The target is a spore coat protein from Halobacillus, possibly a single domain of it.

Target sequence: MSYHSNKGNCVRDILKKILDAQAEVAMADECDVSCERSIRDLVGPATGGNGDTTIPFILYCEDCKPFFASGVKKINDTFYCVETPIFKAIKFTDDKKNCIKLELLKPDNNSMTLNSRCSKRDVCDLVNGVTEFKSTGICMTFDLNCICGITCLDTTTPVPVTEADFAPMHVCEG

Starting nanobody, numbered sequentially rather than by an antibody scheme: QVQLQESGGGLVQPGGSLRLSCAASGTDFGLIFMGWYRQAPGKERELVASIFLFDITTYAESVEGRFTISRDNVKNTLYLQMNSLKPEDTAMYYCRDFVTGSWGQGTQVTVSS

The two are predicted to dock like this:
Amino acid sequence: MSYHSNKGNCVRDILKKILDAQAEVAMADECDVSCERSIRDLVGPATGGNGDTTIPFILYCEDCKPFFASGVKKINDTFYCVETPIFKAIKFTDDKKNCIKLELLKPDNNSMTLNSRCSKRDVCDLVNGVTEFKSTGICMTFDLNCICGITCLDTTTPVPVTEADFAPMHVCEG
Amino acid sequence: QVQLQESGGGLVQPGGSLRLSCAASGTDFGLIFMGWYRQAPGKERELVASIFLFDITTYAESVEGRFTISRDNVKNTLYLQMNSLKPEDTAMYYCRDFVTGSWGQGTQVTVSS
Repeated sequence: MSYHSNKGNCVRDILKKILDAQAEVAMADECDVSCERSIRDLVGPATGGNGDTTIPFILYCEDCKPFFASGVKKINDTFYCVETPIFKAIKFTDDKKNCIKLELLKPDNNSMTLNSRCSKRDVCDLVNGVTEFKSTGICMTFDLNCICGITCLDTTTPVPVTEADFAPMHVCEG
Repeated sequence: QVQLQESGGGLVQPGGSLRLSCAASGTDFGLIFMGWYRQAPGKERELVASIFLFDITTYAESVEGRFTISRDNVKNTLYLQMNSLKPEDTAMYYCRDFVTGSWGQGTQVTVSS
């Protein structure tokens, strides 16, 4: 006789009932933004895609929060810091595919409002209104065992950062 | 550089099943983004299925529900399980690594009554 509760099963069962009910009353719509959509856009139905090179994404780990990485790059004898939740996949770094090399992508938010630049670990404050993401050349090795989710962004073609992309520090009111 | 070799093609009757394999060799750190294409005579090569990071998959509308893409990262092998085959699925099937742009040589699938 089992005494343990199946607490997670209640939520899964409700979600299954919701999906079944939705399927009875509507045609399935694909998401306008998803990893599946970005994949189809990048590669296309034929051998030519939309001309882009990259699917940027956000990873969720540790309490299902967006993962933010910090990286430092030296440009013209000055060190600049990037903190970003936006990544590009480069390659797996081990035979078992548990570790991946990611490149940090910098949102082009230098000309945005102070709130966007003063945000502390808020994805929307960092990226809302941004028109491009730039390649930093900063890579990290990431352990995939802690991932609870991923969201993919629309495809893009990042250009490399320059020193101009690192605007002077703004004083945040606090 | 990745080299890709397809296998598993053949002649099958409508409603039948085949499983295609694509063995990858060369640089061995894993393939992040792979897919299957097909090309029927006189037609352009078209994407059939793709698989991305975390086994996120996409399918062409014409094969959804019938075909399943998968991979074994330990064996560096990509698979395409094809069920409920139709004559219009007759084509040369190619695997592709999107990261390197590499193609396999192809394997022929023929579905005829």

All structures and binding changes described here are computational predictions, not experimental observations.

## Round 1: Position 53

The mutation L53→W replaces a CDR2 leucine that rests against the target's F57, F92 and I100, three hydrophobic strand residues. It is predicted to impair binding, and the starting design remains the template. The variant has no reliable pose, so its contacts cannot be read. The much larger indole ring may be hard to accommodate among its present neighbors.

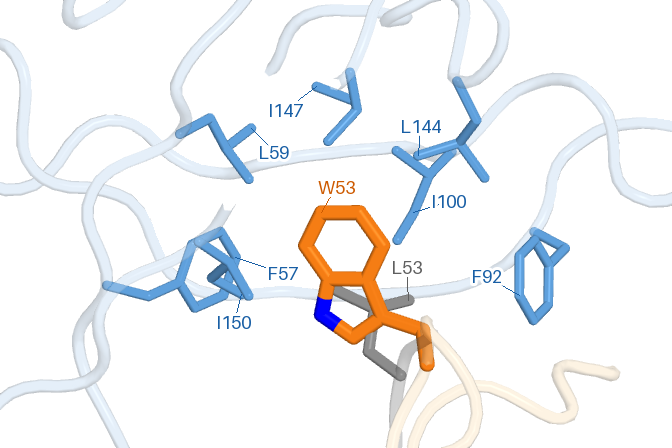
L53→W near target F57, L59, F92 and I100, with the old side chain gray, the new one orange and target residues blue. These views use one predicted model apiece and draw its polar contacts as dashes; the discussion ignores those that don't recur across predictions.

## Round 2: Positions 28, 32 and 56

Three mutations are combined: D28→S + I32→L + I56→K. In CDR1, D28 grazes target D95 and K97, while I32 lies against target A89 to F92 and I100. In CDR2, I56 meets C35, E36 and I39 on a target helix.

The combination ranks worse and is set aside. The binder cannot be placed with confidence. Putting a charged lysine against target I39 could be costly, but the three effects cannot be separated.

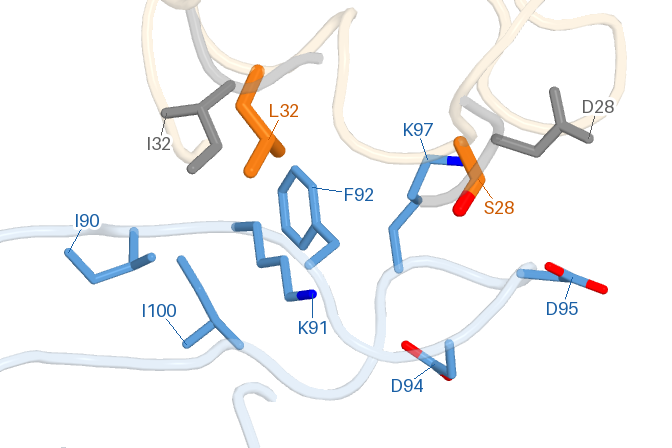
I32→L and D28→S, overlaid on the template's pose, near target I90, K91, F92, D95 and K97.

## Round 3: Position 29

F29→N exchanges a CDR1 aromatic that only brushes target F92 for a small polar residue. The change is predicted to be harmless but no improvement, so the template keeps F29. N29 forms a backbone-to-backbone hydrogen bond with target F92. Such a bond needs no particular side chain, and the lost ring probably contributed little.

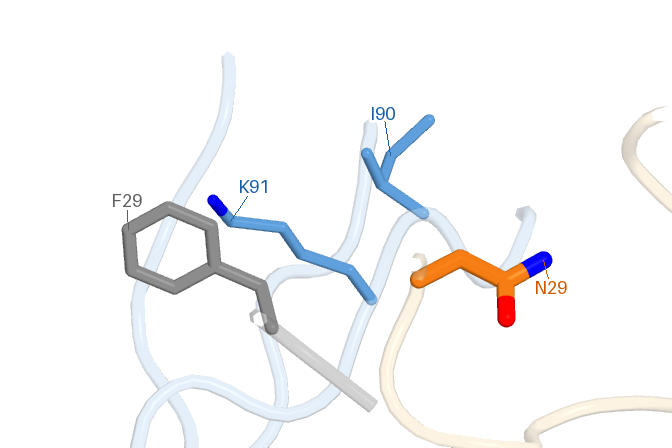
F29→N beside target I90 and K91, with the old binder overlaid on the new pose.

## Round 4: Position 58

Binder T58, in CDR2, leans on the target helix at E36, I39 and R40. The mutation T58→V is computed to be favorable, and V58 enters the template.

Valine touches the same target residues. It has nearly the shape of threonine, with a methyl in place of the hydroxyl. The likely benefit is a better nonpolar match to I39 and the aliphatic stems of E36 and R40.

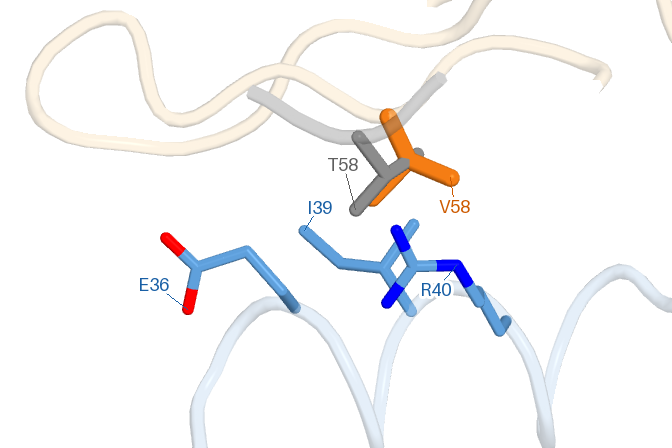
T58→V against target E36, I39 and R40.

## Round 5: Position 53 alongside V58

L53→W is now made in the template carrying V58, where the leucine still contacts target F57, F92 and I100. The variant ranks worse, and L53 stays.

W53 retains those partners and adds target L59, A89, L144 and I150, while binder R71 reaches target F92. However, binder F54 loses its hold on target L59 and L144. The two adjacent aromatics appear to compete for one surface, so the tryptophan's gains come at its neighbor's expense.

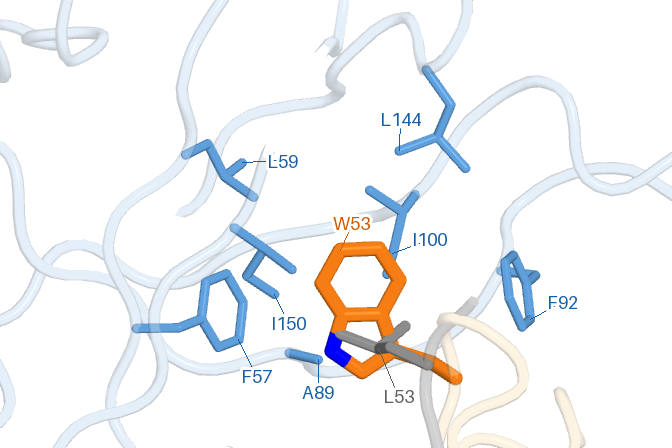
L53→W among target F57, L59, A89, F92, I100, L144 and I150.

## Round 6: Positions 30, 56 and 58

In G30→L + I56→H + V58→E, the CDR1 glycine has only a glancing contact with target F92. Binder I56 and V58 together cover C35, E36, I39 and R40 on the target helix.

The set is predicted to impair binding severely and is dropped. No dependable pose emerges. Two nonpolar helix contacts become polar, and E58 might be repelled by target E36, although the added bulk at position 30 could also be responsible.

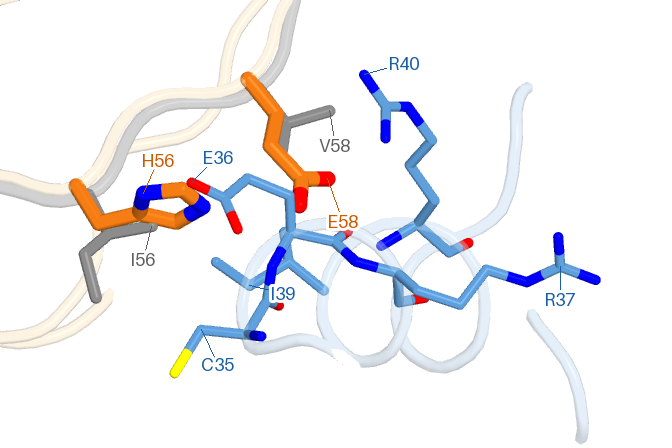
V58→E and I56→H, overlaid on the template's pose, beside target C35, E36, I39 and R40.

## Round 7: Position 33

F33→L shrinks a CDR1 side chain that touches target I39, L42, V43 and I55. This mutation is predicted to improve binding and is carried forward.

L33 keeps only target I39 and V43, and the binder's framework residue Y37 gains a hydrogen bond to the backbone of target V43. A more compact side chain may let the binder settle better against the helix, outweighing the lost contacts.

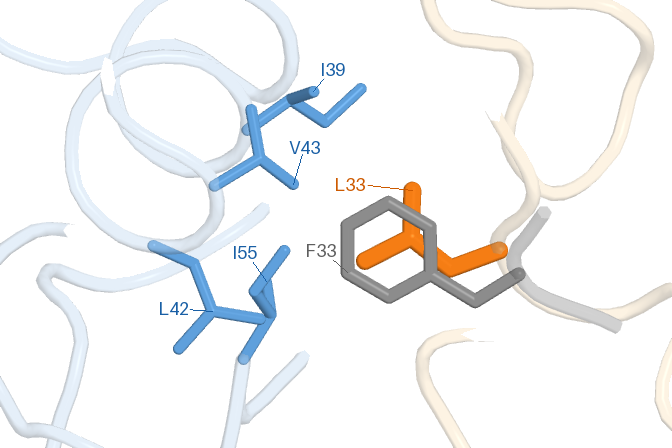
F33→L near target I39, L42, V43 and I55.

## Round 8: Positions 32, 56 and 58

This round combines I32→L + I56→K + V58→S. Binder I32 sits on target A89, K91, F92 and I100, while I56 and V58 flank target I39 and also touch E36.

The variant is computed to be strongly unfavorable, leaving the template unchanged. Its placement on the target is uncertain. As in rounds 2 and 6, a polar residue at position 56 accompanies a loss. This suggests that the helix prefers nonpolar partners, though position 56 is not changed alone in any of them.

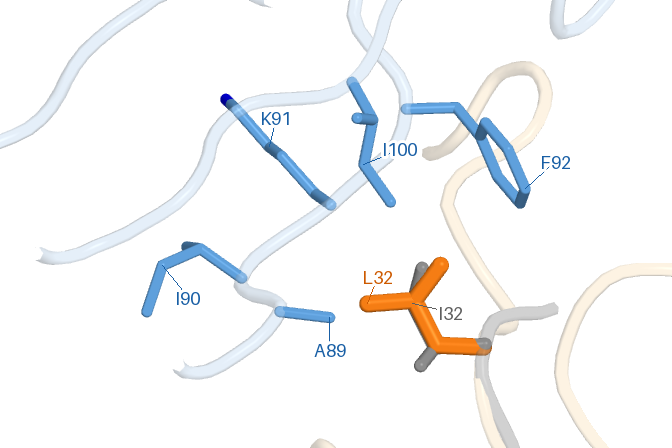
I32→L, overlaid on the template's pose, near target A89, I90, K91, F92 and I100.

## Round 9: Position 52

F52→Y adds a hydroxyl to a CDR2 ring that nestles against target I39 and I55. The variant ranks far worse, so F52 is retained. There is no trustworthy pose to show why. Plausibly, the hydroxyl either lacks room or is buried between nonpolar side chains with no hydrogen-bond partner to replace water.

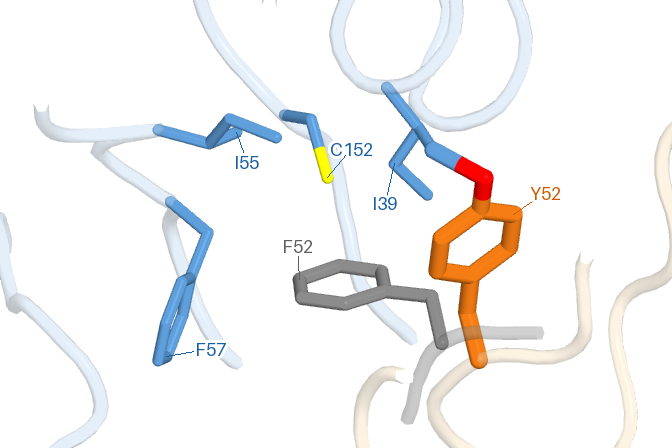
F52→Y near target I39, I55, F57 and C152.

## Round 10: Positions 32, 53 and 54

The mutations are I32→V + L53→W + F54→I. Binder I32 contacts target A89, K91, F92 and I100. L53 shares the last two and also meets F57, while F54 lies on target I147 and I150.

Together they are predicted to be helpful, and all three join the template. W53 spreads over target F57, L59, A89, F92, I100, L144 and I147. V32 touches just A89 and I90, and I54 keeps I147 and I150. Binder R71 gains target F92, while binder Y37 loses contact with target T47 and binder N73 loses its backbone hydrogen bond to target K97.

Smaller neighbors probably make room for the tryptophan that was unfavorable in rounds 1 and 5. The gain belongs to the combination, however, and L33, absent in those rounds, may also matter.

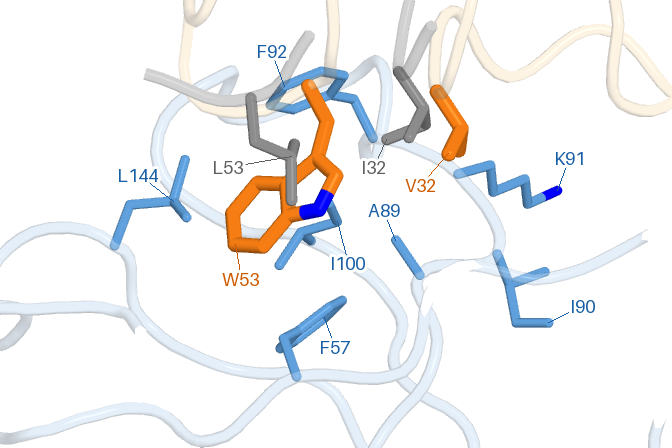
L53→W and I32→V among target F57, A89, I90, F92, I100 and L144.

## Round 11: Position 52

F52→R puts a long, positively charged side chain where the binder's ring meets target I39 and I55. It is predicted to be very harmful and is discarded. The variant yields no convincing pose. Together with the tyrosine result, this suggests that the site tolerates polar groups poorly, whether charged or neutral.

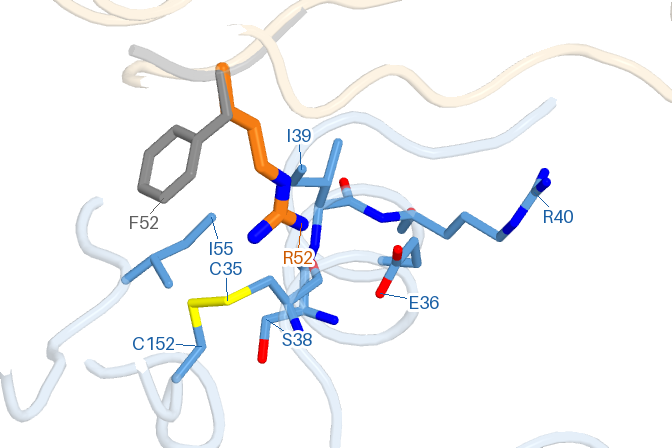
F52→R, overlaid on the template's pose, near target C35, E36, I39, I55 and C152.

## Round 12: Position 99

Binder V99, in CDR3, has no persistent contact with the target. With V99→D the design ranks about the same, and the template keeps valine. The aspartate also makes no lasting contact, which probably explains why a new charge matters so little here.

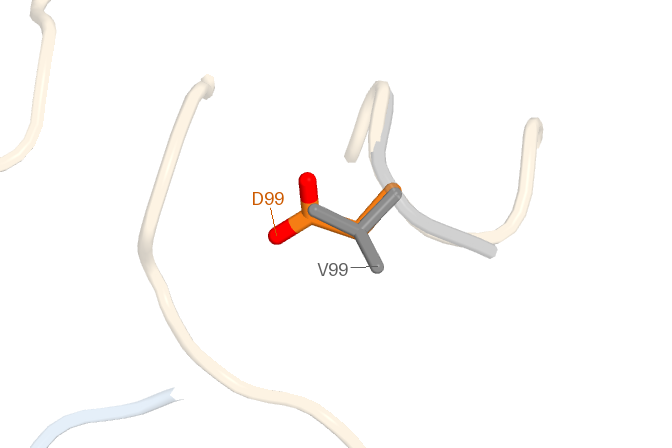
V99→D, with no target residue close enough to be drawn.

## Round 13: Position 53

W53→A removes the binder ring that spans the target's hydrophobic patch from F57 and F92 to L144 and I147. The mutation is computed to be unfavorable, and W53 stays.

A53 scarcely reaches target F92. Binder V32, Y37 and I54 pick up target F92, A46 and L144, respectively, but binder L31 loses F92 and L33 loses I39. These shifts apparently cannot make up for the vacated space, supporting a real contribution from tryptophan in this template.

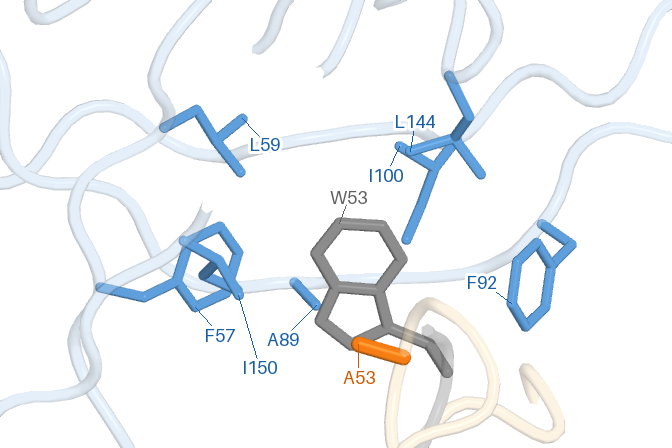
W53→A among target F57, L59, A89, F92, I100, L144 and I150.

## Round 14: Position 33

L33→M replaces the binder's branched contact with target I39 and V43 by a longer, unbranched chain. Binding is predicted to be greatly impaired, so L33 is kept. No pose is secure, and the contacts do not explain so large an effect. Since leucine ranks above both phenylalanine and methionine, shape may matter here beyond hydrophobicity alone.

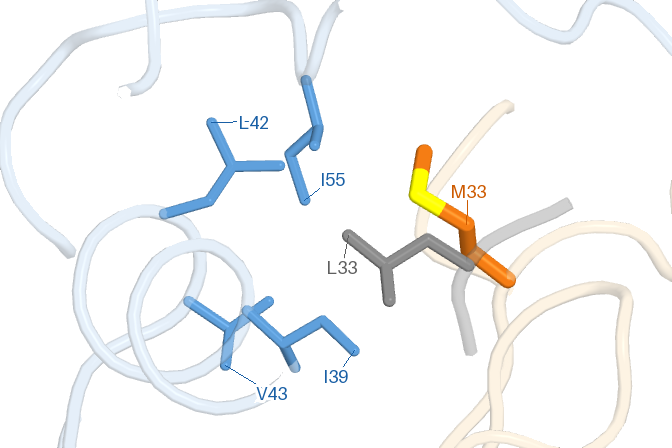
L33→M near target I39, L42, V43 and I55.

## Round 15: Position 30

G30→A adds a methyl to a CDR1 residue whose backbone now hydrogen-bonds to the backbone of target F92. The change is computed to be neutral, and G30 remains. A30 touches target K91 and no longer shows that hydrogen bond, so the two interactions may roughly offset each other.

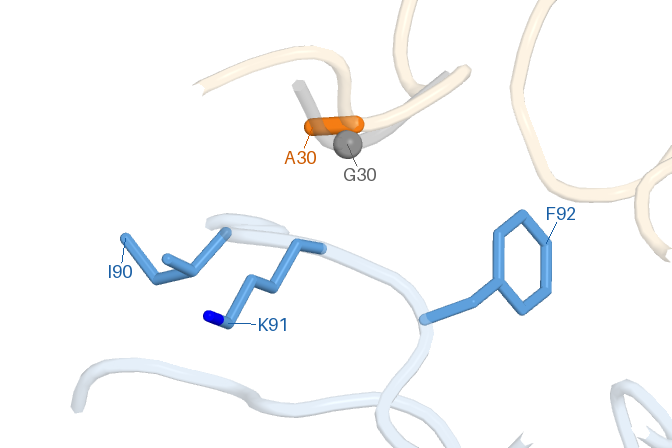
G30→A beside target I90, K91 and F92.

## What the predictions favor

The best design is the template from round 10, carrying I32→V + F33→L + L53→W + F54→I + T58→V. It ranks far better than the start, and its predicted interface is moderately confident.

Final sequence: QVQLQESGGGLVQPGGSLRLSCAASGTDFGLVLMGWYRQAPGKERELVASIFWIDITVYAESVEGRFTISRDNVKNTLYLQMNSLKPEDTAMYYCRDFVTGSWGQGTQVTVSS

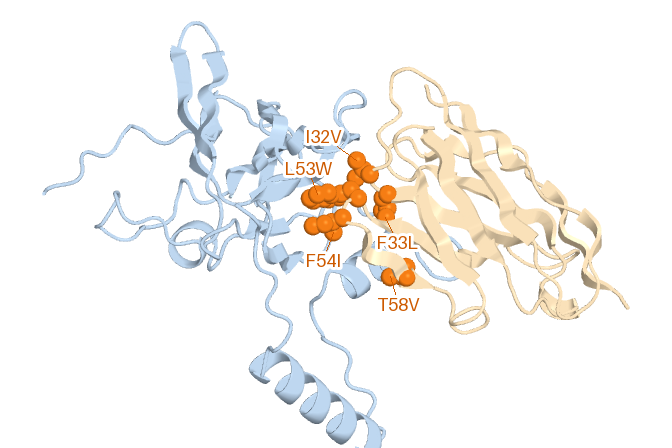
The final complex, with the target pale blue, the binder pale orange and the side chains that differ from the start as orange spheres.

The predictions favor nonpolar side chains fitted to two target surfaces. On the helix around I39 and V43, the binder does best with leucine at 33, phenylalanine at 52, isoleucine at 56 and valine at 58. Framework L47 and CDR3 F98 also cover target V43, while binder Y37 and L47 hydrogen-bond to the target backbone at V43 and P45.

On the largely strand-built patch around target F57, F92 and I100, the predictions favor one large aromatic, W53, with smaller branched neighbors, V32 and I54. Binder G30 adds a backbone hydrogen bond to target F92. Binder positions 29, 30 and 99 tolerate the single mutations tried but gain nothing from them.

The changes to avoid are polar or charged groups at binder position 52, methionine at 33, alanine at 53, and tryptophan at 53 between the bulkier I32 and F54. Polar residues at 56 and 58 also look risky, though that evidence comes from combined mutations. Against this target, predicted binding depends more on how neighboring hydrophobic side chains fit together than on how many residues any one of them touches.